The target is a thioredoxin domain-containing protein from Babesia, or possibly one domain of it. The binding site is made mostly of loops, bordered by helices and a strand. The binder is a 92-residue minibinder. Every structure and outcome described here is computed, not measured.

Target sequence: MVTFGSAVFGGAFRTLLNTQRRYIVKVVKTPEEYEAGLKVKDYALAKFSASWCKPCQKSKVFVEELSDEHPEFHFLEVDVDELPQIADEEGVKSIPMYKIFKHGKVIDIHIGGDKQQLKEVIQKCQPG

Starting binder: QPYKIPSLSPVDPKEAAKEFLEKIENIKEMSSNELQHLLHAAIMALKGKPSEEVKNKIRESLKEIERLIKEKGLKVSDNLQSFIDYLKEKLQ

Co-folded model of the target and the binder:
């Protein structure tokens, strides 16, 4: 059925048609998904993590909240044990590590679990 | 506090189990960094649902690491402790 009432401004418009809001952060399964994910929007944030990394797990809900607050970013999560080639190519030596991309190019990097510092890094990258 | 990524362990759980079984023979002489690599291989092996024999070897390695800490005063980094905790949780 066609979507009357779907003329809502902003990035949330598509989610009204599709009530799937469970995975705002894309968990990357393949190198191809990673490379494509950097190009989905003008901005991307890639989180590098692992299942055994407690600071990485503790920040999960906070990062999901950030993805909801910043629809101009495509949020990705990369498990370094499942995708070691991507971690090596990106020079990831410590986790959690966050890379911010604009038009597929790295514009900032944040390392560590400090939630306020991550929030400030994202806010700095925006025009307003 | 960021956690350092250990040196590469095999992504294939069966290869990781083989690496773990080979390395455990030298566990008494391992440095803290070598123990981190050993336990990371154990973590990768567990993703493949290994045999009970492999799981028991992992449990034995955790007990041996506790003994090494006590007897040799082995320094336990945040990474090594996180691997120990993770494996204990998964192997209850």
């Amino acid at each position: 059925m066609v979507t009357f009432g779907s003329a809502v401004f902003g990035g949330a418009f598509r989610t009204l048609l599709n009530t799937q809001r469970r995975y705002i952060v894309k968990v990357v399964k393949t190198p191809e998904e990673y490379e494509a994910g950097l190009k989905v929007k003008d901005y991307a944030l890639a989180k590098f993590s692992a299942s055994w990394c407690k600071p990485c797990q503790k920040s999960k809900v906070f990062v999901e909240e950030l993805s909801d607050e910043h629809p101009e970013f495509h949020f990705l999560e990369v498990d370094v044990d499942e995708l070691p080639q991507i971690a090596d190519e990106e020079g990831v030596k410590s986790i959690p590590m966050y890379k911010i991309f604009k038009h597929g190019k790295v514009i900032d990097i944040h390392i560590g679990g400090d939630k306020q510092q991550l929030k400030e890094v994202i806010q700095k990258c925006q025009p307003g | 506090q960021p956690y350092k990524i250990p040196s590469l362990s095999p992504v294939d759980p069966k290869e990781a189990a083989k690496e773990f079984l080979e390395k455990i023979e030298n566990i008494k002489e391992m440095s803290s960094n070598e123990l981190q690599h050993l336990l990371h291989a154990a973590i990768m092996a567990l993703k493949g649902k290994p045999s009970e024999e492999v799981k028991n070897k992992i449990r034995e390695s955790l007990k041996e690491i506790e003994r090494l800490i006590k007897e040799k005063g082995l320094k336990v980094s945040d990474n090594l402790q996180s691997f120990i905790d993770y494996l204990k949780e998964k192997l209850q």

The site includes target residues S51 to P55, V80, D81, P84, V92 to P96 and I111 to G113. The binder meets it with an N-terminal loop and its second and fourth helices. Each variant is compared with the parent sequence, the best design up to that point.

Does L8M favour or disfavour binding to the target? It favours predicted binding and enters the parent sequence. In the binder's N-terminal loop, L8 only grazes target P84, whereas methionine rests against it. The longer, more flexible side chain probably reaches the proline ring more easily.

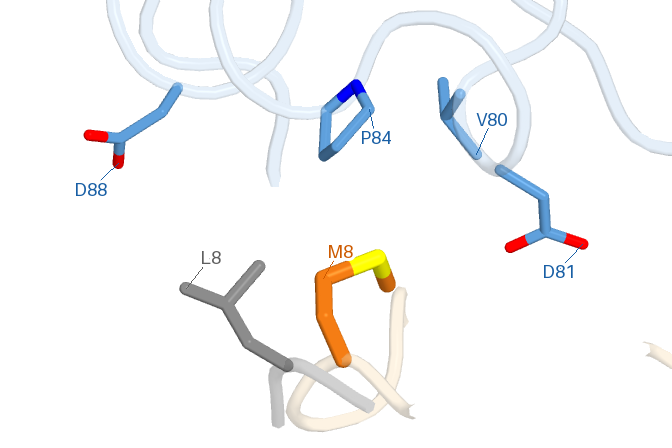
L8M near target V80, D81, P84 and D88, with the old side chain gray, the new one orange and target residues blue. These views use one predicted model apiece and draw its polar contacts as dashes; the description keeps to bonds found in a majority of the models.

What verdict would you give G48A? Neutral: predicted binding is flat, and G48 stays. Neither residue makes lasting contact with the target from this spot in helix 2. Elsewhere, binder K47 gains a salt bridge to target D81 while binder V11 leaves target P84, with no net benefit.

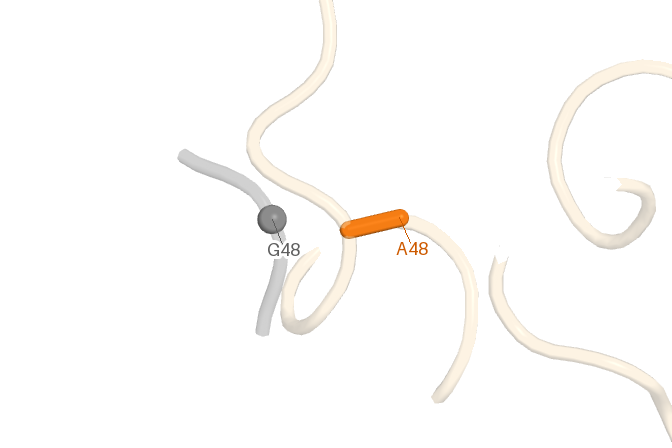
G48A, with no target residue close enough to be drawn.

Does P2N/K47L bring a gain in affinity? No, predicted affinity is about unchanged, and neither replacement is kept. Binder N2 adds target S94 to proline's contact with I111. In helix 2, L47 trades lysine's salt bridge to target E82 for packing against D81 and E82, while binder P6 loses target W52. These gains and losses may cancel.

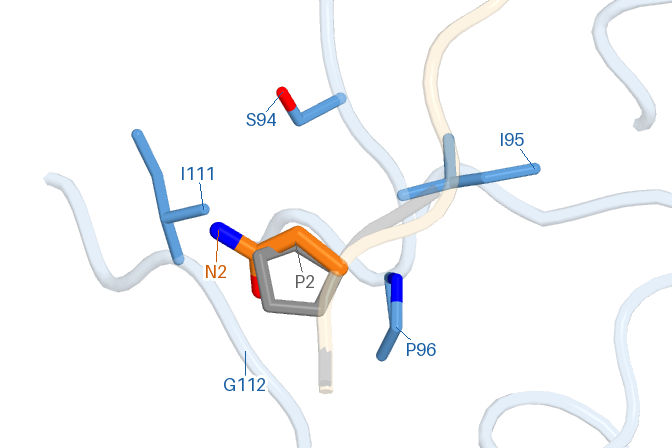
P2N near target S94, I95, P96, I111 and G112.

Is the P2Y/I5F/I43Y variant worse at binding than the parent sequence? Yes, it is predicted to be far worse and is dropped. The complex is too uncertain to show new contacts. In the parent, binder P2 touches target I111, I43 lies against W52, and I5 fits among V80, V92, K93 and I95. Three aromatic rings may crowd these spots, though none can be blamed individually.

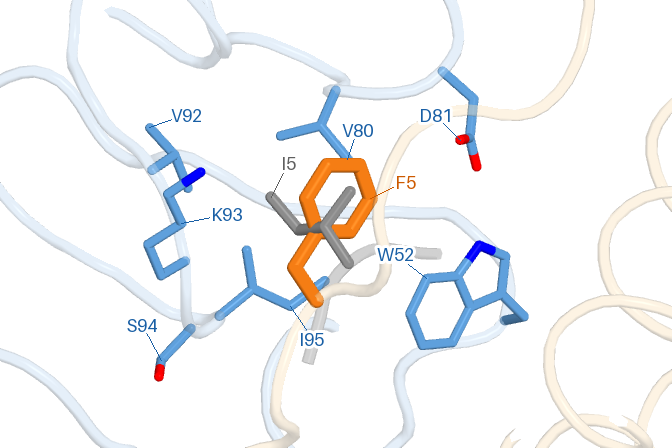
I5F near target W52, V80, D81 and V92 to I95.

Which direction does binding move with I43F/Y86Q? Sharply downward in the prediction, so the parent stands. Binder I43 and Y86, in helices 2 and 4, both lean on target W52, and Y86 also packs against and hydrogen-bonds to S51. The variant has no reliable placement. Enlarging one side chain and removing the other's ring plausibly spoils the fit around the tryptophan.

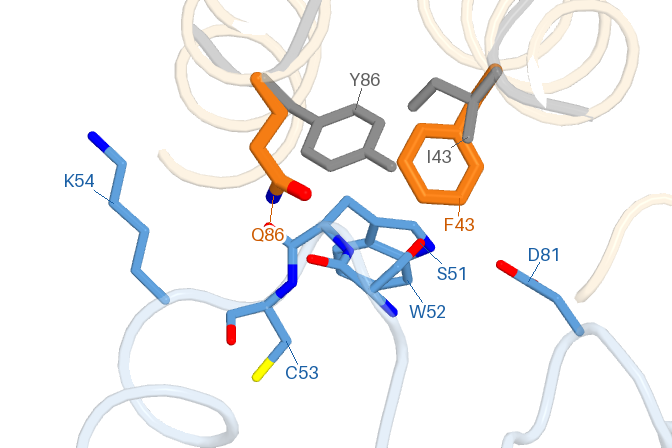
Y86Q and I43F, laid onto the earlier design's pose, near target S51 to K54 and D81.

Is the P2D variant going to bind the target worse? No, it is expected to bind about equally, and P2 stays. Aspartate gives up proline's contact with target I111 but touches and hydrogen-bonds to S94. A polar contact seems able to substitute for a nonpolar one here.

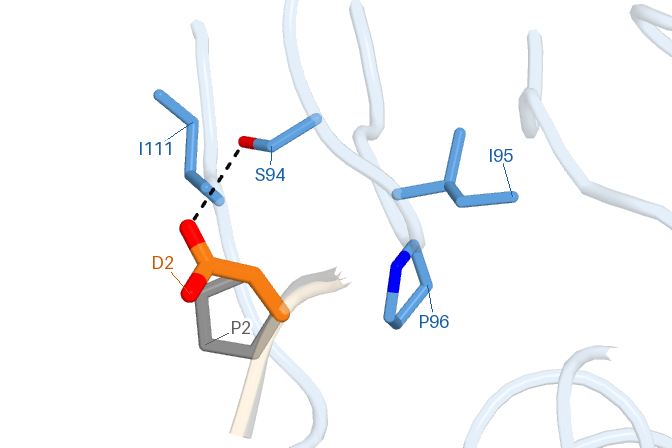
P2D near target S94, I95, P96 and I111.

Does P2E/Q36M favour or disfavour binding? It favours computed binding, and both replacements join the parent sequence. Glutamate, longer than aspartate, reaches target S94 and I111 together. Binder position 36, in helix 2, makes no sustained contact before or after, but binder H40 now meets target W52 and binder S82 meets K54. Either replacement could be responsible.

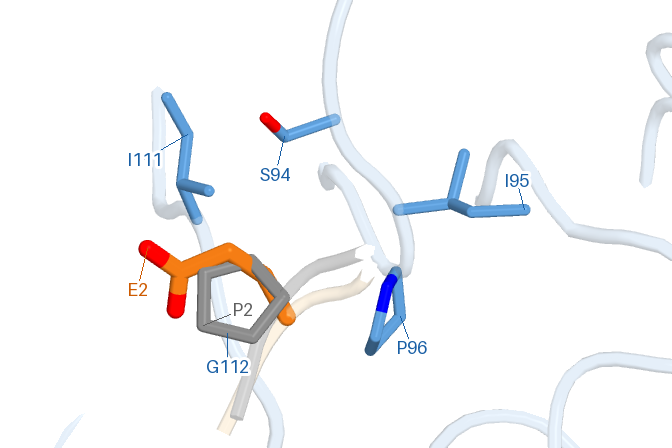
P2E near target S94, I95, P96, I111 and G112.

What verdict would you give E2N/H40M/M44N? Strongly unfavourable: predicted binding falls, no dependable complex emerges, and the variant is discarded. Binder E2 touches target S94 and I111, as asparagine did earlier, so suspicion falls on helix 2. There H40 contacts target W52 and hydrogen-bonds to D81, while M44 packs against D81. Methionine cannot supply histidine's hydrogen bond, and asparagine has less reach than methionine.

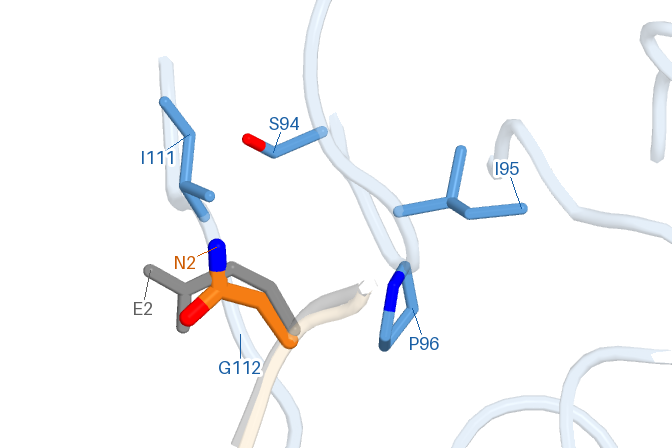
E2N near target S94, I95, P96, I111 and G112.

Does E2Y/K4R/I5F bring a gain in affinity? No, it reduces predicted affinity and is not kept. Binder Y2 loses target I111, and Y2 and R4 only skim the surface. F5 loses all of isoleucine's contacts, including a backbone hydrogen bond to target K93. Binder H40 also leaves target W52, and S82 and D85 lose their packing on K54. The ring at position 5 may not fit where isoleucine does, though it is not tested alone.

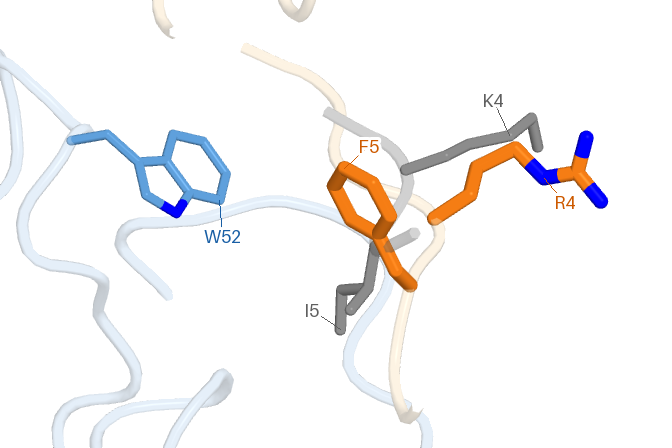
I5F and K4R, with the old binder laid onto the new pose, near target W52.

Is the M44W variant worse at binding than the parent sequence? Yes, it is modelled as far worse, and M44 stays. Methionine lies against target D81, whereas with tryptophan the binder finds no convincing position. The large, rigid ring probably cannot fit the space that a flexible chain occupies.

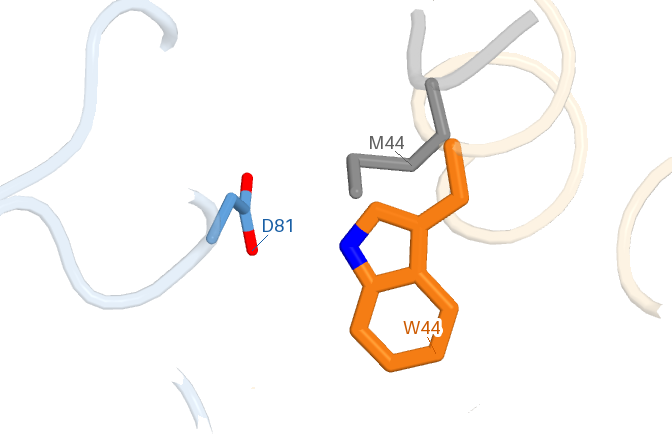
M44W near target D81.

Which direction does binding move with Y3K/I5R/I43L? Steeply downward, as computed, so the parent is retained. Binder Y3 spans target W52 to P55 and forms a backbone hydrogen bond to I95, I5 sits among mostly nonpolar residues, and I43 touches W52. No trustworthy arrangement remains. Putting positive charges into these packed spots, near target K54 and K93, is a likely cause, though L43 may contribute.

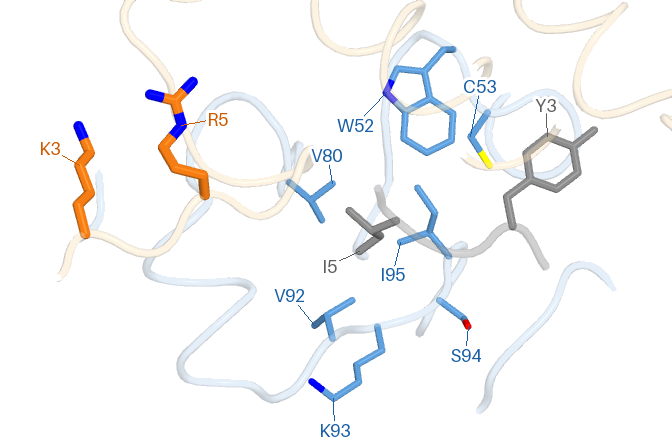
I5R and Y3K, laid onto the earlier design's pose, near target W52, C53, V80 and V92 to I95.

Is the K4R variant going to bind the target worse? Yes, it is predicted to bind worse, and K4 stays. Both positively charged side chains merely brush target W52, K93 and S94 from the N-terminal loop, so the contacts do not explain the decline. K4R may therefore also account for some of the loss with E2Y/K4R/I5F.

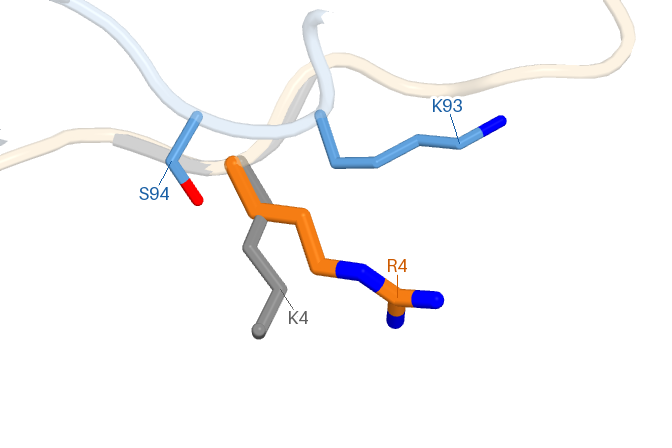
K4R near target K93 and S94.

Does Y3M/V11I favour or disfavour binding? It strongly disfavours predicted binding and is set aside. Binder M3 keeps target W52, C53, P55 and the backbone bond to I95, but loses K54. Binder I11 touches target P84 just as valine does. Binder S82 and D85 also lose their packing on K54, and H40 its packing on D81. Tyrosine's broad ring may help seat the whole interface, but I11 cannot be ruled out as a cause.

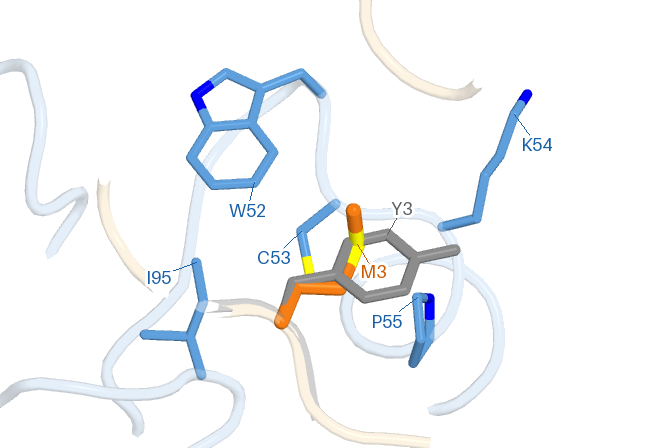
Y3M near target W52 to P55 and I95.

What verdict would you give M30E/K47L? Favourable: predicted binding goes up, and the parent sequence takes both. Binder loop position 30 stays clear of the target, while L47 exchanges the salt bridge to target E82 for packing on D81. Binder S82 gains a hydrogen bond to the target W52 backbone, although binder P6, H40 and Y86 each lose a contact. K47L was part of a neutral pair earlier, so the gain may depend on E30 or on the changed parent.

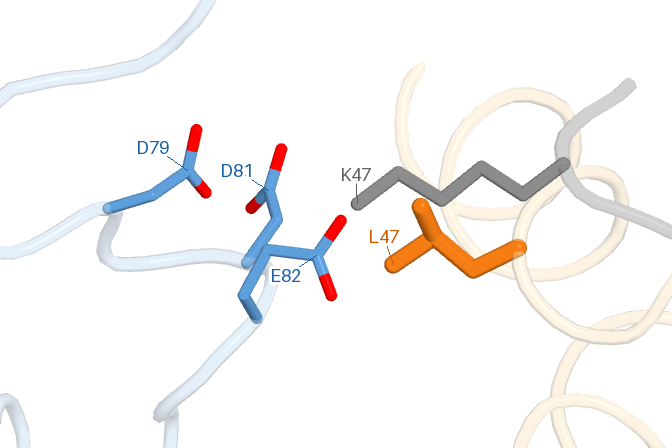
K47L near target D79, D81 and E82.

Does E2V/Y3R/H40N bring a gain in affinity? No, predicted affinity drops greatly, and the variant, which lacks a credible bound structure, is dropped. In the parent, binder E2 touches target S94 and I111, and both Y3 and H40 touch W52. Removing these two rings, and perhaps H40's hydrogen bond to target D81, is a plausible explanation.

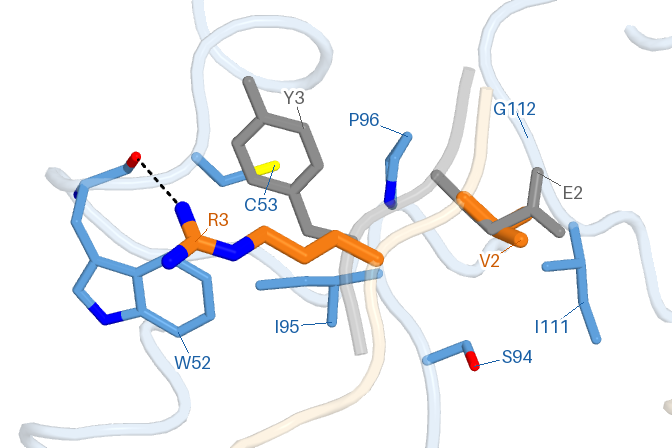
Y3R and E2V near target W52, C53, S94 to P96, I111 and G112.

Is the I5M/N79R variant worse at binding than the parent sequence? Yes, much worse in the prediction, so the parent stays. The model cannot place this binder with confidence. Methionine preserves I5's nonpolar character but not its branched shape, which may matter between target V80, V92 and I95. Alternatively, a long arginine in helix 4 may intrude on target W52, which binder N79 only grazes.

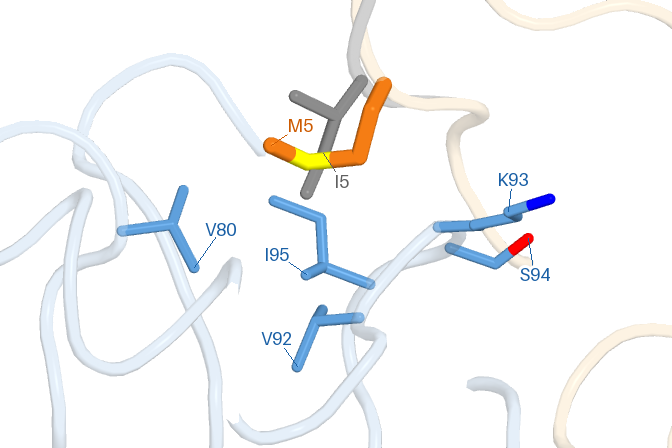
I5M near target V80 and V92 to I95.

Which direction does binding move with E2V/H37Y/K63E? Upward in the prediction, and all three are kept. Binder V2 touches target S94 and I111 as glutamate does, and its nonpolar side chain may suit I111. Positions 37 and 63, in binder helices 2 and 3, make no persistent target contact before or after. The contacts do not reveal which replacement helps.

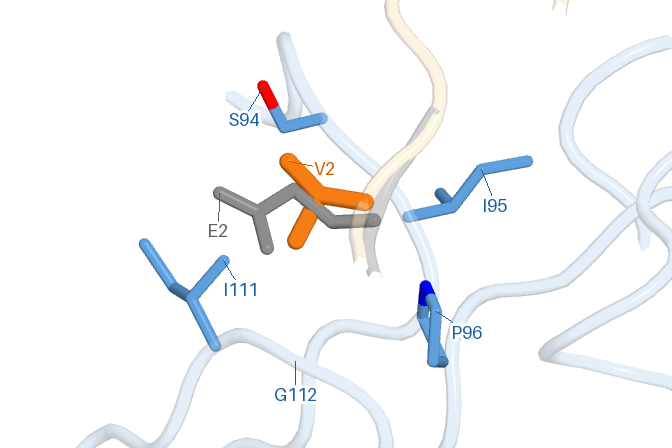
E2V near target S94, I95, P96, I111 and G112.

This variant, P2V/L8M/M30E/Q36M/H37Y/K47L/K63E relative to the start, is the best overall. It is predicted to bind far better than the starting binder, with a confidently modelled interface.

Final binder: QVYKIPSMSPVDPKEAAKEFLEKIENIKEESSNELMYLLHAAIMALLGKPSEEVKNKIRESLEEIERLIKEKGLKVSDNLQSFIDYLKEKLQ

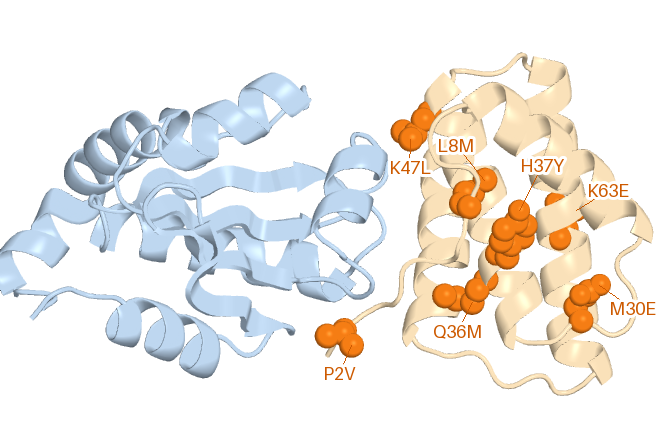
The final complex, with the target pale blue, the binder pale orange and side chains that differ from the start as orange spheres.

What does this target want from a binder? The predictions favour an N-terminal loop that forms backbone hydrogen bonds to target I95 and K93, with aromatic Y3 across W52 to P55 and branched, nonpolar I5 against V80 and V92. They favour surrounding target W52 with binder H40, I43, F83 and Y86, and meeting D81 with a hydrogen bond from H40 and aliphatic packing from M44 and L47. Binder S82 adds a hydrogen bond to the W52 backbone, and acidic D85 pairs with target K54.

There is more freedom at binder position 2, which accepts proline, valine, asparagine or an acidic residue. Near target P84, the predictions favour methionine over leucine at position 8, although that contact is not among the final design's main ones. They disfavour tryptophan at 44 and arginine at 4. Every variant replacing Y3, I5, H40, I43 or Y86 also fares worse, always with other replacements present, so added bulk, new charge or lost rings at these positions are best avoided.